Mutating a minibinder against a Yersinia tRNA methyltransferase

The surface covered by the binder combines an extended stretch near the target's N-terminus, the strands and loops that follow it, and a helix from further along the chain. The target is tRNA1(Val) (adenine(37)-N6)-methyltransferase from Yersinia pseudotuberculosis serotype O:3, and the binder is a 67-residue miniprotein. All structures and outcomes here are computed rather than measured, and real binding may differ.

Target sequence: MVTNVGEQLKKQPVLRGGGFTFKQFFVAHDRCAMKVGTDGVLLGAWVPVLHARRVLDIGCGSGLIALMIAQRSLPQVQIDGVELEPAAAQQASSNVELSPWAERIHIHQQDIHQFAENHPHQYDLIVSNPPYFAPAIACRDEARDTARYTGSLTHDTLLNCAEKLITEDGMFCVVLPHELGIEFARLAGQQGWFVRCQVDIRDRPGKPLHRMLLTLSRQAGETVYQHLALRQSEGVYSPEFCQLISDFYLNY

Starting binder: DDDDKWKRKRIYVKKGGKSYVAQLALRKKIAMVNLYDLDTGKGLFFEFEDVDEDFTEEDIKELIKLL

Here is the predicted structure of the unmutated complex.
């Protein structure tokens, strides 16, 4: 509904929507199924960007993680986001075009299987905050048709696509609920991936682990295990989480 | 060819002791604007059609009323 304030404007908007404000950029997410949340922020703030040159965000949604990586990376770093849902891809594109890094982030409305066929082994950093779905396919026929037409991802197909896209020395990083992260790491091992870093995450001391960050590689090596509590107490972010988000969240 | 590229700019506005940022992109008379208050975090995304003139600071001050 248009308000009477609109009658006083020299320029009348045809659309307006909400989002989430960061220190350097805004993410509109009113047309996305997934709004800006802690999982995306964790992944975007945490992934290793120091040596990245070509970055891929699989299922980029609103473009949140791609934008965060752009803020953290050198000006020559190129970032692609792939998103199948038309409204989300359009909103990601708008968020990118309005950001300080529009020239080096590219959003593709495309099926990730098709994207992988056209971009073999081109990315040295791949990130994904995948939607949760059961480790097993919900039903055989729907999963097969969905993978072919809509690009719904199982963990197995995500790992397969990432393998086709990643460079020999590249890193593949994900955020997942903790118990699903354990199973994802097991599946990844079955497909020739090695866990190089695992961060176990809890809300605060005394609470159960509820999230996991993983860095995967095609190259064997030692696994670094780390822990993170988001808060030191109820309502108070921990120093470690503040360090991750201080360049992003207002007032931190 | 130049009409096919987004022309971007940022306008910083102070109003009532608060700081605002408008991030703008214009292409083929379509304009997109992210407008946000750096103190409170309130923000909105706007889209405009049939834009014949660039946005001024005064245009942004009018949009701030909608936050």
């Amino acid at each position: 509904m248009v308000t009477n304030v609109g009658e006083q404007l020299k320029k009348q908007p045809v659309l307006r929507g909400g989002g989430f404000t960061f220190k350097q950029f805004f993410v509109a997410h009113d047309r996305c199924a997934m709004k800006v949340g802690t999982d995306g922020v964790l992944l975007g703030a945490w992934v290793p960007v120091l040596h990245a040159r070509r970055v891929l965000d699989i299922g980029c949604g609103s473009g949140l993680i791609a934008l965060m990586i752009a803020q953290r990376s050198l000006p020559q770093v190129q970032i692609d986001g792939v998103e199948l849902e038309p409204a989300a891809a359009q909103q990601a594109s708008s968020n990118v075009e309005l950001s300080p890094w529009a020239e080096r982030i590219h959003i593709h409305q495309q099926d990730i299987h098709q994207f992988a066929e056209n971009h073999p082994h081109q990315y040295d950093l791949i990130v994904s905050n995948p939607p949760y779905f059961a480790p097993a396919i919900a039903c055989r026929d729907e999963a097969r048709d969905t993978a072919r037409y809509t690009g719904s991802l199982t963990h197995d197909t995500l790992l397969n696509c990432a393998e086709k896209l990643i460079t020999e020395d590249g890193m593949f990083c994900v955020v997942l609920p903790h118990e699903l992260g354990i199973e994802f790491a097991r599946l990844a091992g079955q497909q020739g991936w090695f866990v190089r870093c695992q961060v176990d995450i809890r809300d605060r001391p005394g609470k159960p682990l509820h999230r996991m960050l993983l860095t995967l590689s095609r190259q064997a090596g030692e696994t670094v295990y780390q822990h993170l509590a988001l808060r030191q107490s109820e309502g108070v972010y921990s120093p470690e989480f503040c360090q991750l988000i201080s360049d992003f969240y207002l007032n931190y | 060819d130049d009409d096919d590229k987004w022309k971007r700019k940022r306008i910083y506005v102070k109003k009532g002791g608060k700081s605002y940022v408008a991030q703008l992109a214009l292409r083929k008379k379509i304009a997109m604007v992210n407008l946000y208050d750096l103190d409170t975090g309130k923000g909105l995304f706007f889209e405009f059609e049939d834009v014949d003139e660039d946005f001024t600071e005064e245009d942004i001050k009018e949009l701030i009323k909608l936050l």

In the starting model, the binder's fourth strand runs along target residues Lys11 to Gly17. Its third strand faces the target's Thr21, Phe26 and Leu98, while its first reaches the target's Glu97 and Glu103.

1. Phe45Gln changes a fourth-strand residue whose ring rests against the target's Leu15, Ala28, Ser94 and Leu98. Relative to the starting design, predicted affinity stays at baseline, and the mutation is set aside. The glutamine keeps the backbone hydrogen bond to the target's Gly17, still touches Ala28 and Leu98, and adds hydrogen bonds to Asn95 and the Arg16 backbone. These polar gains may offset the lost aromatic packing.

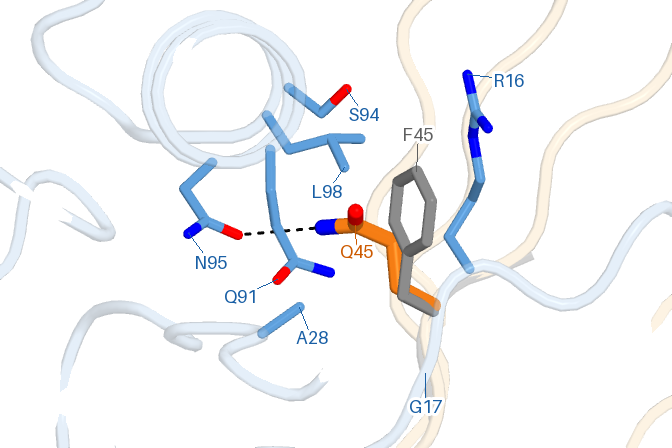
Phe45Gln, with the old side chain in gray, the new one in orange, and target residues including Ala28, Asn95 and Leu98 in blue. These views use one predicted model apiece and draw its polar contacts as dashes; the discussion ignores those that don't recur across predictions.

2. Phe48Tyr adds a hydroxyl to a fourth-strand ring that lies along the target's Lys11, Gln12 and Pro13. The predicted verdict is weaker binding, so Phe48 stays. Tyrosine touches the same residues, but neighboring contacts shift, and the binder's Glu47 loses its backbone bond to the target's Leu15. The hydroxyl finds no target partner and may disturb the strand pairing.

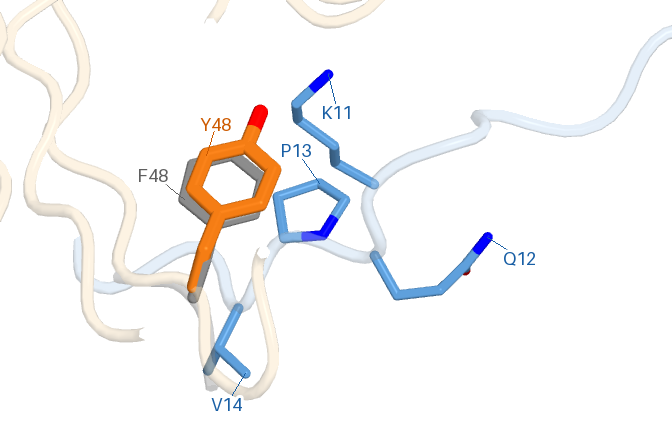
Phe48Tyr beside target residues Lys11 to Val14.

3. Arg10Leu replaces a first-strand arginine that only grazes the target's Gln24 and Pro100. The variant is predicted to bind far worse and is dropped. No reliable bound arrangement emerges, and the arginine's faint contacts do not explain so large a loss.

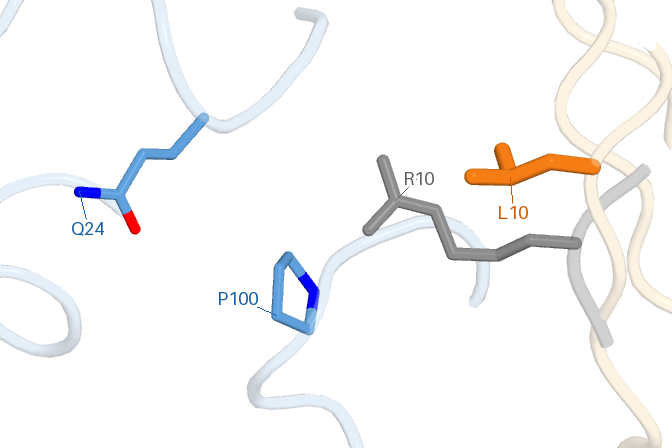
Arg10Leu near the target's Gln24 and Pro100.

4. Gln23Met alters a second-strand side chain that hydrogen-bonds to the backbone of the target's Gln24. The modelled effect is strongly unfavorable, and Gln23 is retained. The variant cannot be placed on the target with confidence. Methionine is similar in length but lacks the amide, which suggests that the hydrogen bond helps to position the binder.

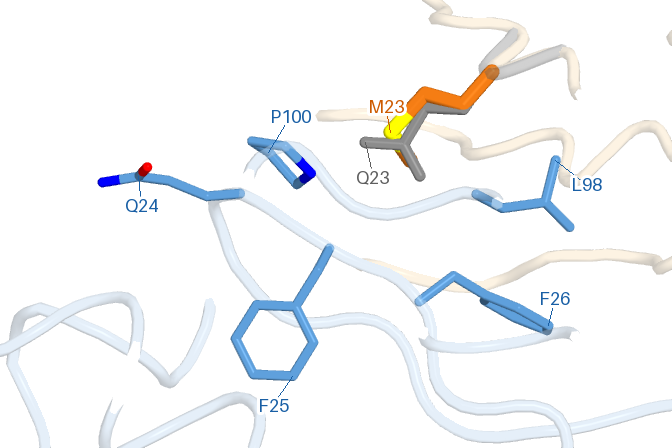
Gln23Met laid onto the earlier design's pose, near the target's Gln24, Phe25 and Phe26.

5. The binder is changed by Tyr36Phe, on the third strand, where the tyrosine leans against the target's Thr21 and Phe26. What follows is a predicted enhancement, making this the best design so far. Phenylalanine keeps those contacts and also reaches the target's Phe25, while the binder's Asn34 gains a hydrogen bond to the backbone of the target's Phe26. Without its hydroxyl, the ring probably settles more comfortably against this aromatic patch.

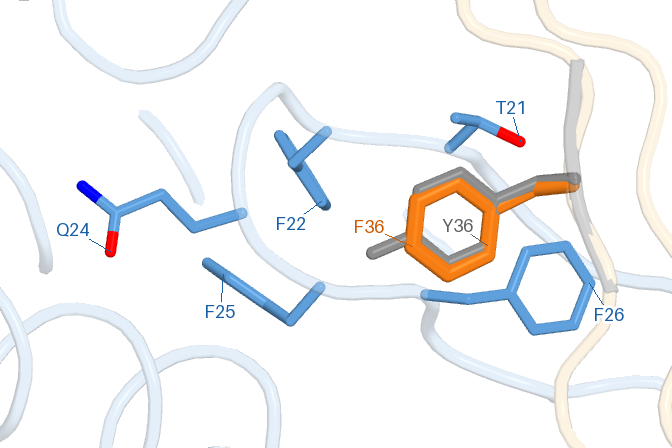
Tyr36Phe beside the target's Thr21, Phe25 and Phe26.

6. Gln23Leu, Phe46Gln and Phe55Trp arrive together. The binder's Gln23 bonds to the target's Gln24 backbone, its Phe46 lies against the target's Pro13 and Arg16, and its loop residue Phe55 meets the target's Lys11. Compared with the best design so far, the set sharply lowers predicted affinity and is discarded. No dependable complex is modelled. Losing the Gln23 amide could be enough, given trial 4, but the individual effects cannot be separated.

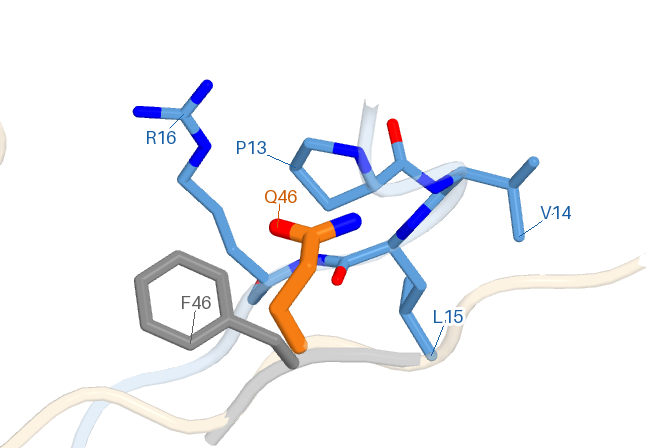
Phe46Gln laid onto the earlier design's pose, beside target residues Pro13 to Arg16.

7. Leu66Asn affects the end of the binder's helix, where the leucine brushes the target's Leu9 and Arg16. Binding is expected to worsen greatly, so Leu66 stays. The variant's position on the target is uncertain. Asparagine is polar and a poor helix former, so it may unsettle the binder's own packing as well as this edge of the interface.

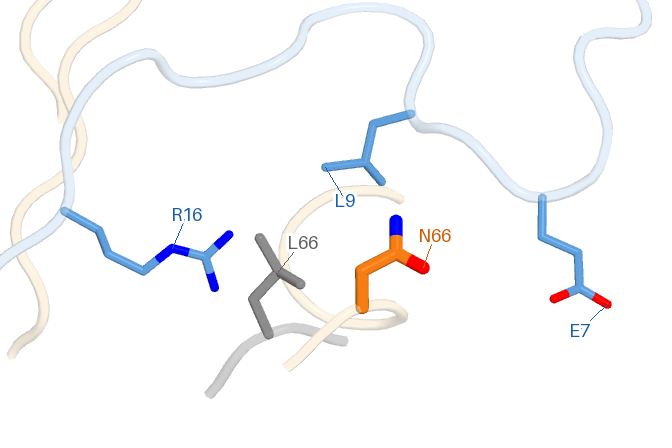
Leu66Asn laid onto the earlier design's pose, near the target's Glu7, Leu9 and Arg16.

8. Leu44Lys puts a charge on the fourth strand, where leucine makes only light contact with the target's Gly17, Gly18 and Phe26. The variant is predicted to bind better and becomes the best design so far. The binder's Phe45 now also nestles against the target's Gly17, but the lysine sits near the target's Arg16, where like charges should repel. The contacts offer no clear explanation for the gain.

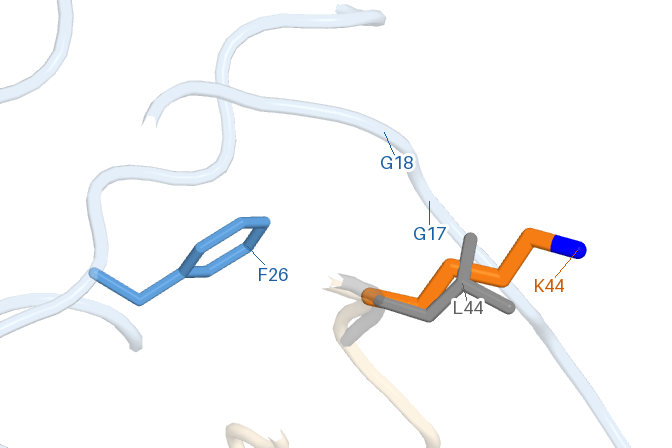
Leu44Lys near the target's Gly17, Gly18 and Phe26.

9. Glu62Ala shortens a helix residue that has no consistent target contact in the best design so far. The mutation has essentially no predicted effect and is not carried forward. Alanine touches the target's Leu9, while the binder's Asp59 loses its packing against the target's Lys11. The glutamate's charge appears to matter little here.

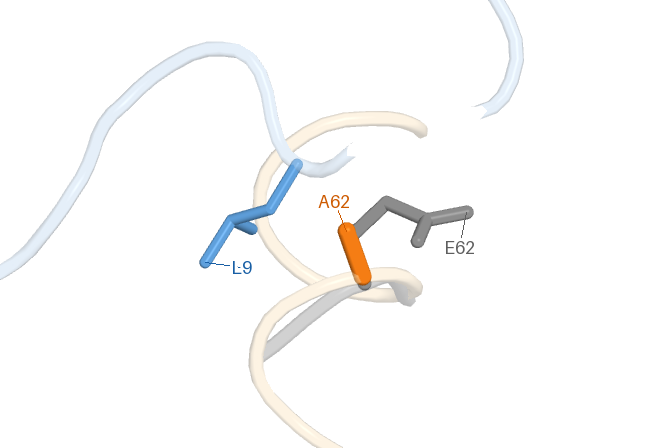
Glu62Ala next to the target's Leu9.

10. The binder is changed by Phe48Asp, removing the ring that covers the target's Lys11, Gln12 and Pro13. A large impairment is predicted, and Phe48 again stays. Aspartate still touches these residues and even hydrogen-bonds to the target's Gln12 backbone, but the binder's Phe46 loses contact with the target's Arg16. Together with trial 2, this suggests a need for a large, wholly nonpolar side chain, which a new hydrogen bond cannot replace.

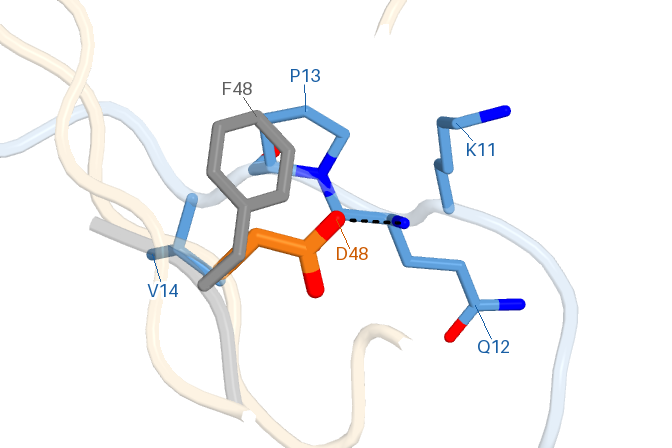
Phe48Asp beside target residues Lys11 to Val14.

11. Leu24Ile, Asp37Asn and Phe45Gln are combined. On the binder's second strand, Leu24 skims the target's Leu98; on the third, Asp37 skims its Thr21 and Leu250; and Phe45 contacts its Leu15, Gly17, Ala28, Ser94 and Leu98. The combination raises predicted affinity, and all three mutations enter the best design so far. Ile24 and Asn37 remain peripheral, while Gln45 again hydrogen-bonds to the target's Asn95. The binder's Ala25 now meets the target's Leu98, and its Lys44 rests against the target's Arg16. Phe45Gln alone was neutral in an earlier background, so no single mutation can take the credit.

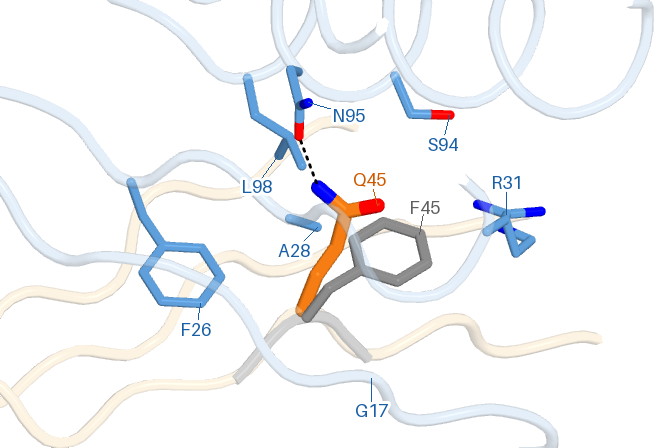
Phe45Gln among target residues including Ala28, Asn95 and Leu98.

12. Gly16Asp, Val33Ile and Asn34Ala change a loop and the third strand. The binder's Gly16 has no lasting target contact, and its Val33 only just reaches the target's Leu98. Its Asn34 touches the target's Phe26 and Leu98 and bonds to the Phe26 backbone. Predicted binding holds steady, and the set is not adopted. Asp16 and Ile33 add no contacts, while Ala34 keeps the packing without the hydrogen bond. That bond seems dispensable here, although a new contact between the binder's Gln45 and the target's Phe26 may compensate.

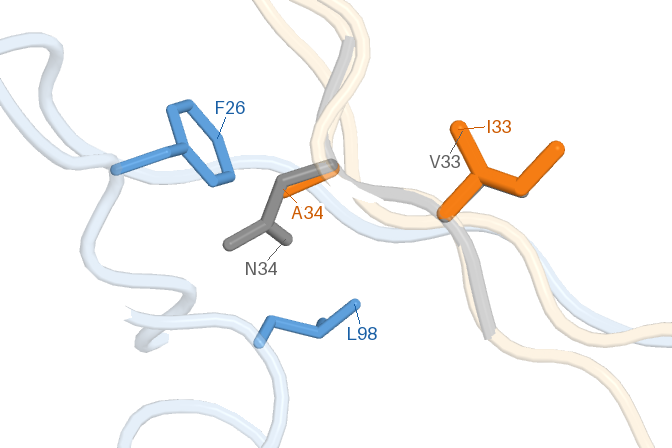
Asn34Ala and Val33Ile near the target's Phe26 and Leu98.

13. Ala25His enlarges a second-strand residue that sits against the target's Leu98. The variant is expected to bind much worse and is dropped. Histidine keeps that contact, but the binder's Arg8 loses its salt bridges to the target's Glu97 and Glu103, along with its contact with Ala102. The bulkier ring probably shifts this side of the interface, and a new salt bridge from the binder's Arg27 to the target's Glu97 apparently cannot make up for it.

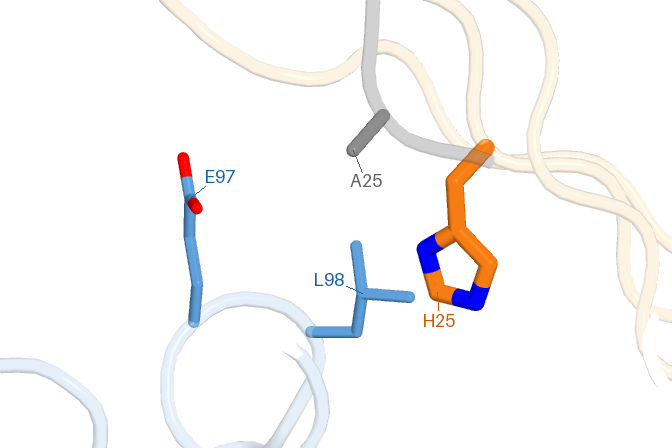
Ala25His beside the target's Glu97 and Leu98.

14. Trp6Lys, Ile24Thr and Asn34Ile are made together. The binder's loop residue Trp6 lies against the target's Glu97, Ile24 grazes the target's Leu98, and Asn34 engages the target's Phe26 and Leu98. The computed effect is highly unfavorable, and none is kept. No trustworthy pose is found. Since alanine was tolerated at position 34, the lost hydrogen bond alone is an unlikely cause. Removing the tryptophan, crowding position 34 or making position 24 polar could each contribute.

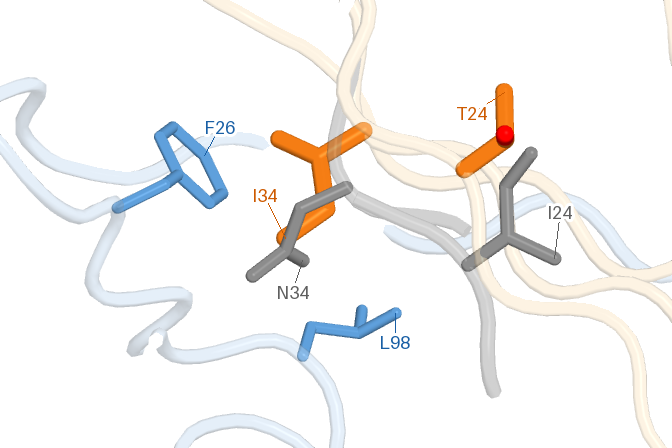
Asn34Ile and Ile24Thr near the target's Phe26 and Leu98.

15. The binder is changed by Phe36Leu, replacing the ring that meets the target's Thr21, Phe25 and Phe26. Weaker binding is predicted, so Phe36 remains. Leucine no longer reaches the target's Phe25, and the binder's Gln23 and Asn34 both lose their hydrogen bonds to the target backbone. Nonpolar character alone seems insufficient: the ring's reach and flat shape probably matter too.

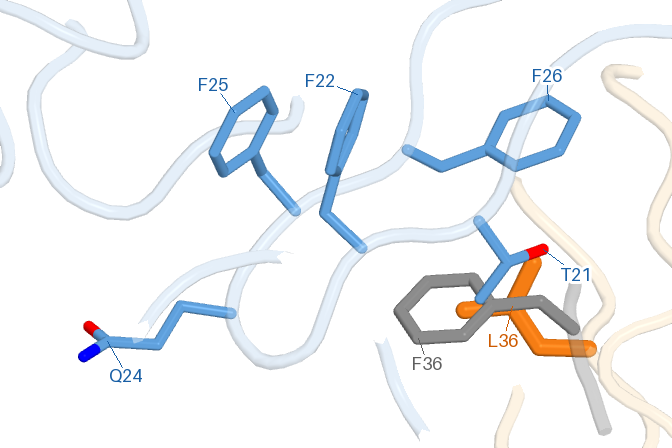
Phe36Leu beside the target's Thr21, Phe25 and Phe26.

The best design overall comes from trial 11 and carries Leu24Ile, Tyr36Phe, Asp37Asn, Leu44Lys and Phe45Gln. It is predicted to bind far better than the starting design, and its interface is modelled with confidence.

Final binder: DDDDKWKRKRIYVKKGGKSYVAQIALRKKIAMVNLFNLDTGKGKQFEFEDVDEDFTEEDIKELIKLL

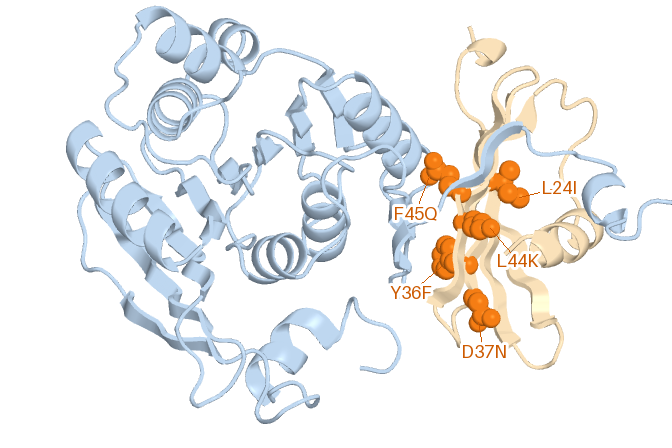
The final complex, with the target in pale blue, the binder in pale orange, and side chains that differ from the start as orange spheres.

For this target, the predictions favor a binder strand paired with the backbone of target residues Val14 to Gly17, supported by plain aromatic rings. Phenylalanine suits binder position 48, over the target's Lys11 to Pro13, and position 36, against the target's Thr21, Phe25 and Phe26. They also favor glutamine at binder position 23 for its bond to the target backbone, and a small residue at 25, which appears to let the binder's Arg8 reach the target's Glu97 and Glu103. Binder position 45 accepts either phenylalanine or glutamine, and lysine is preferred to leucine at 44 for unclear reasons.

The changes to avoid in the binder, on these predictions, are a ring hydroxyl at 36 or 48, a smaller side chain at either, loss of the amide at 23, and bulk at 25. The binder's Arg10 and Leu66 are also worth preserving, since replacing either brings a large predicted loss despite their light contacts.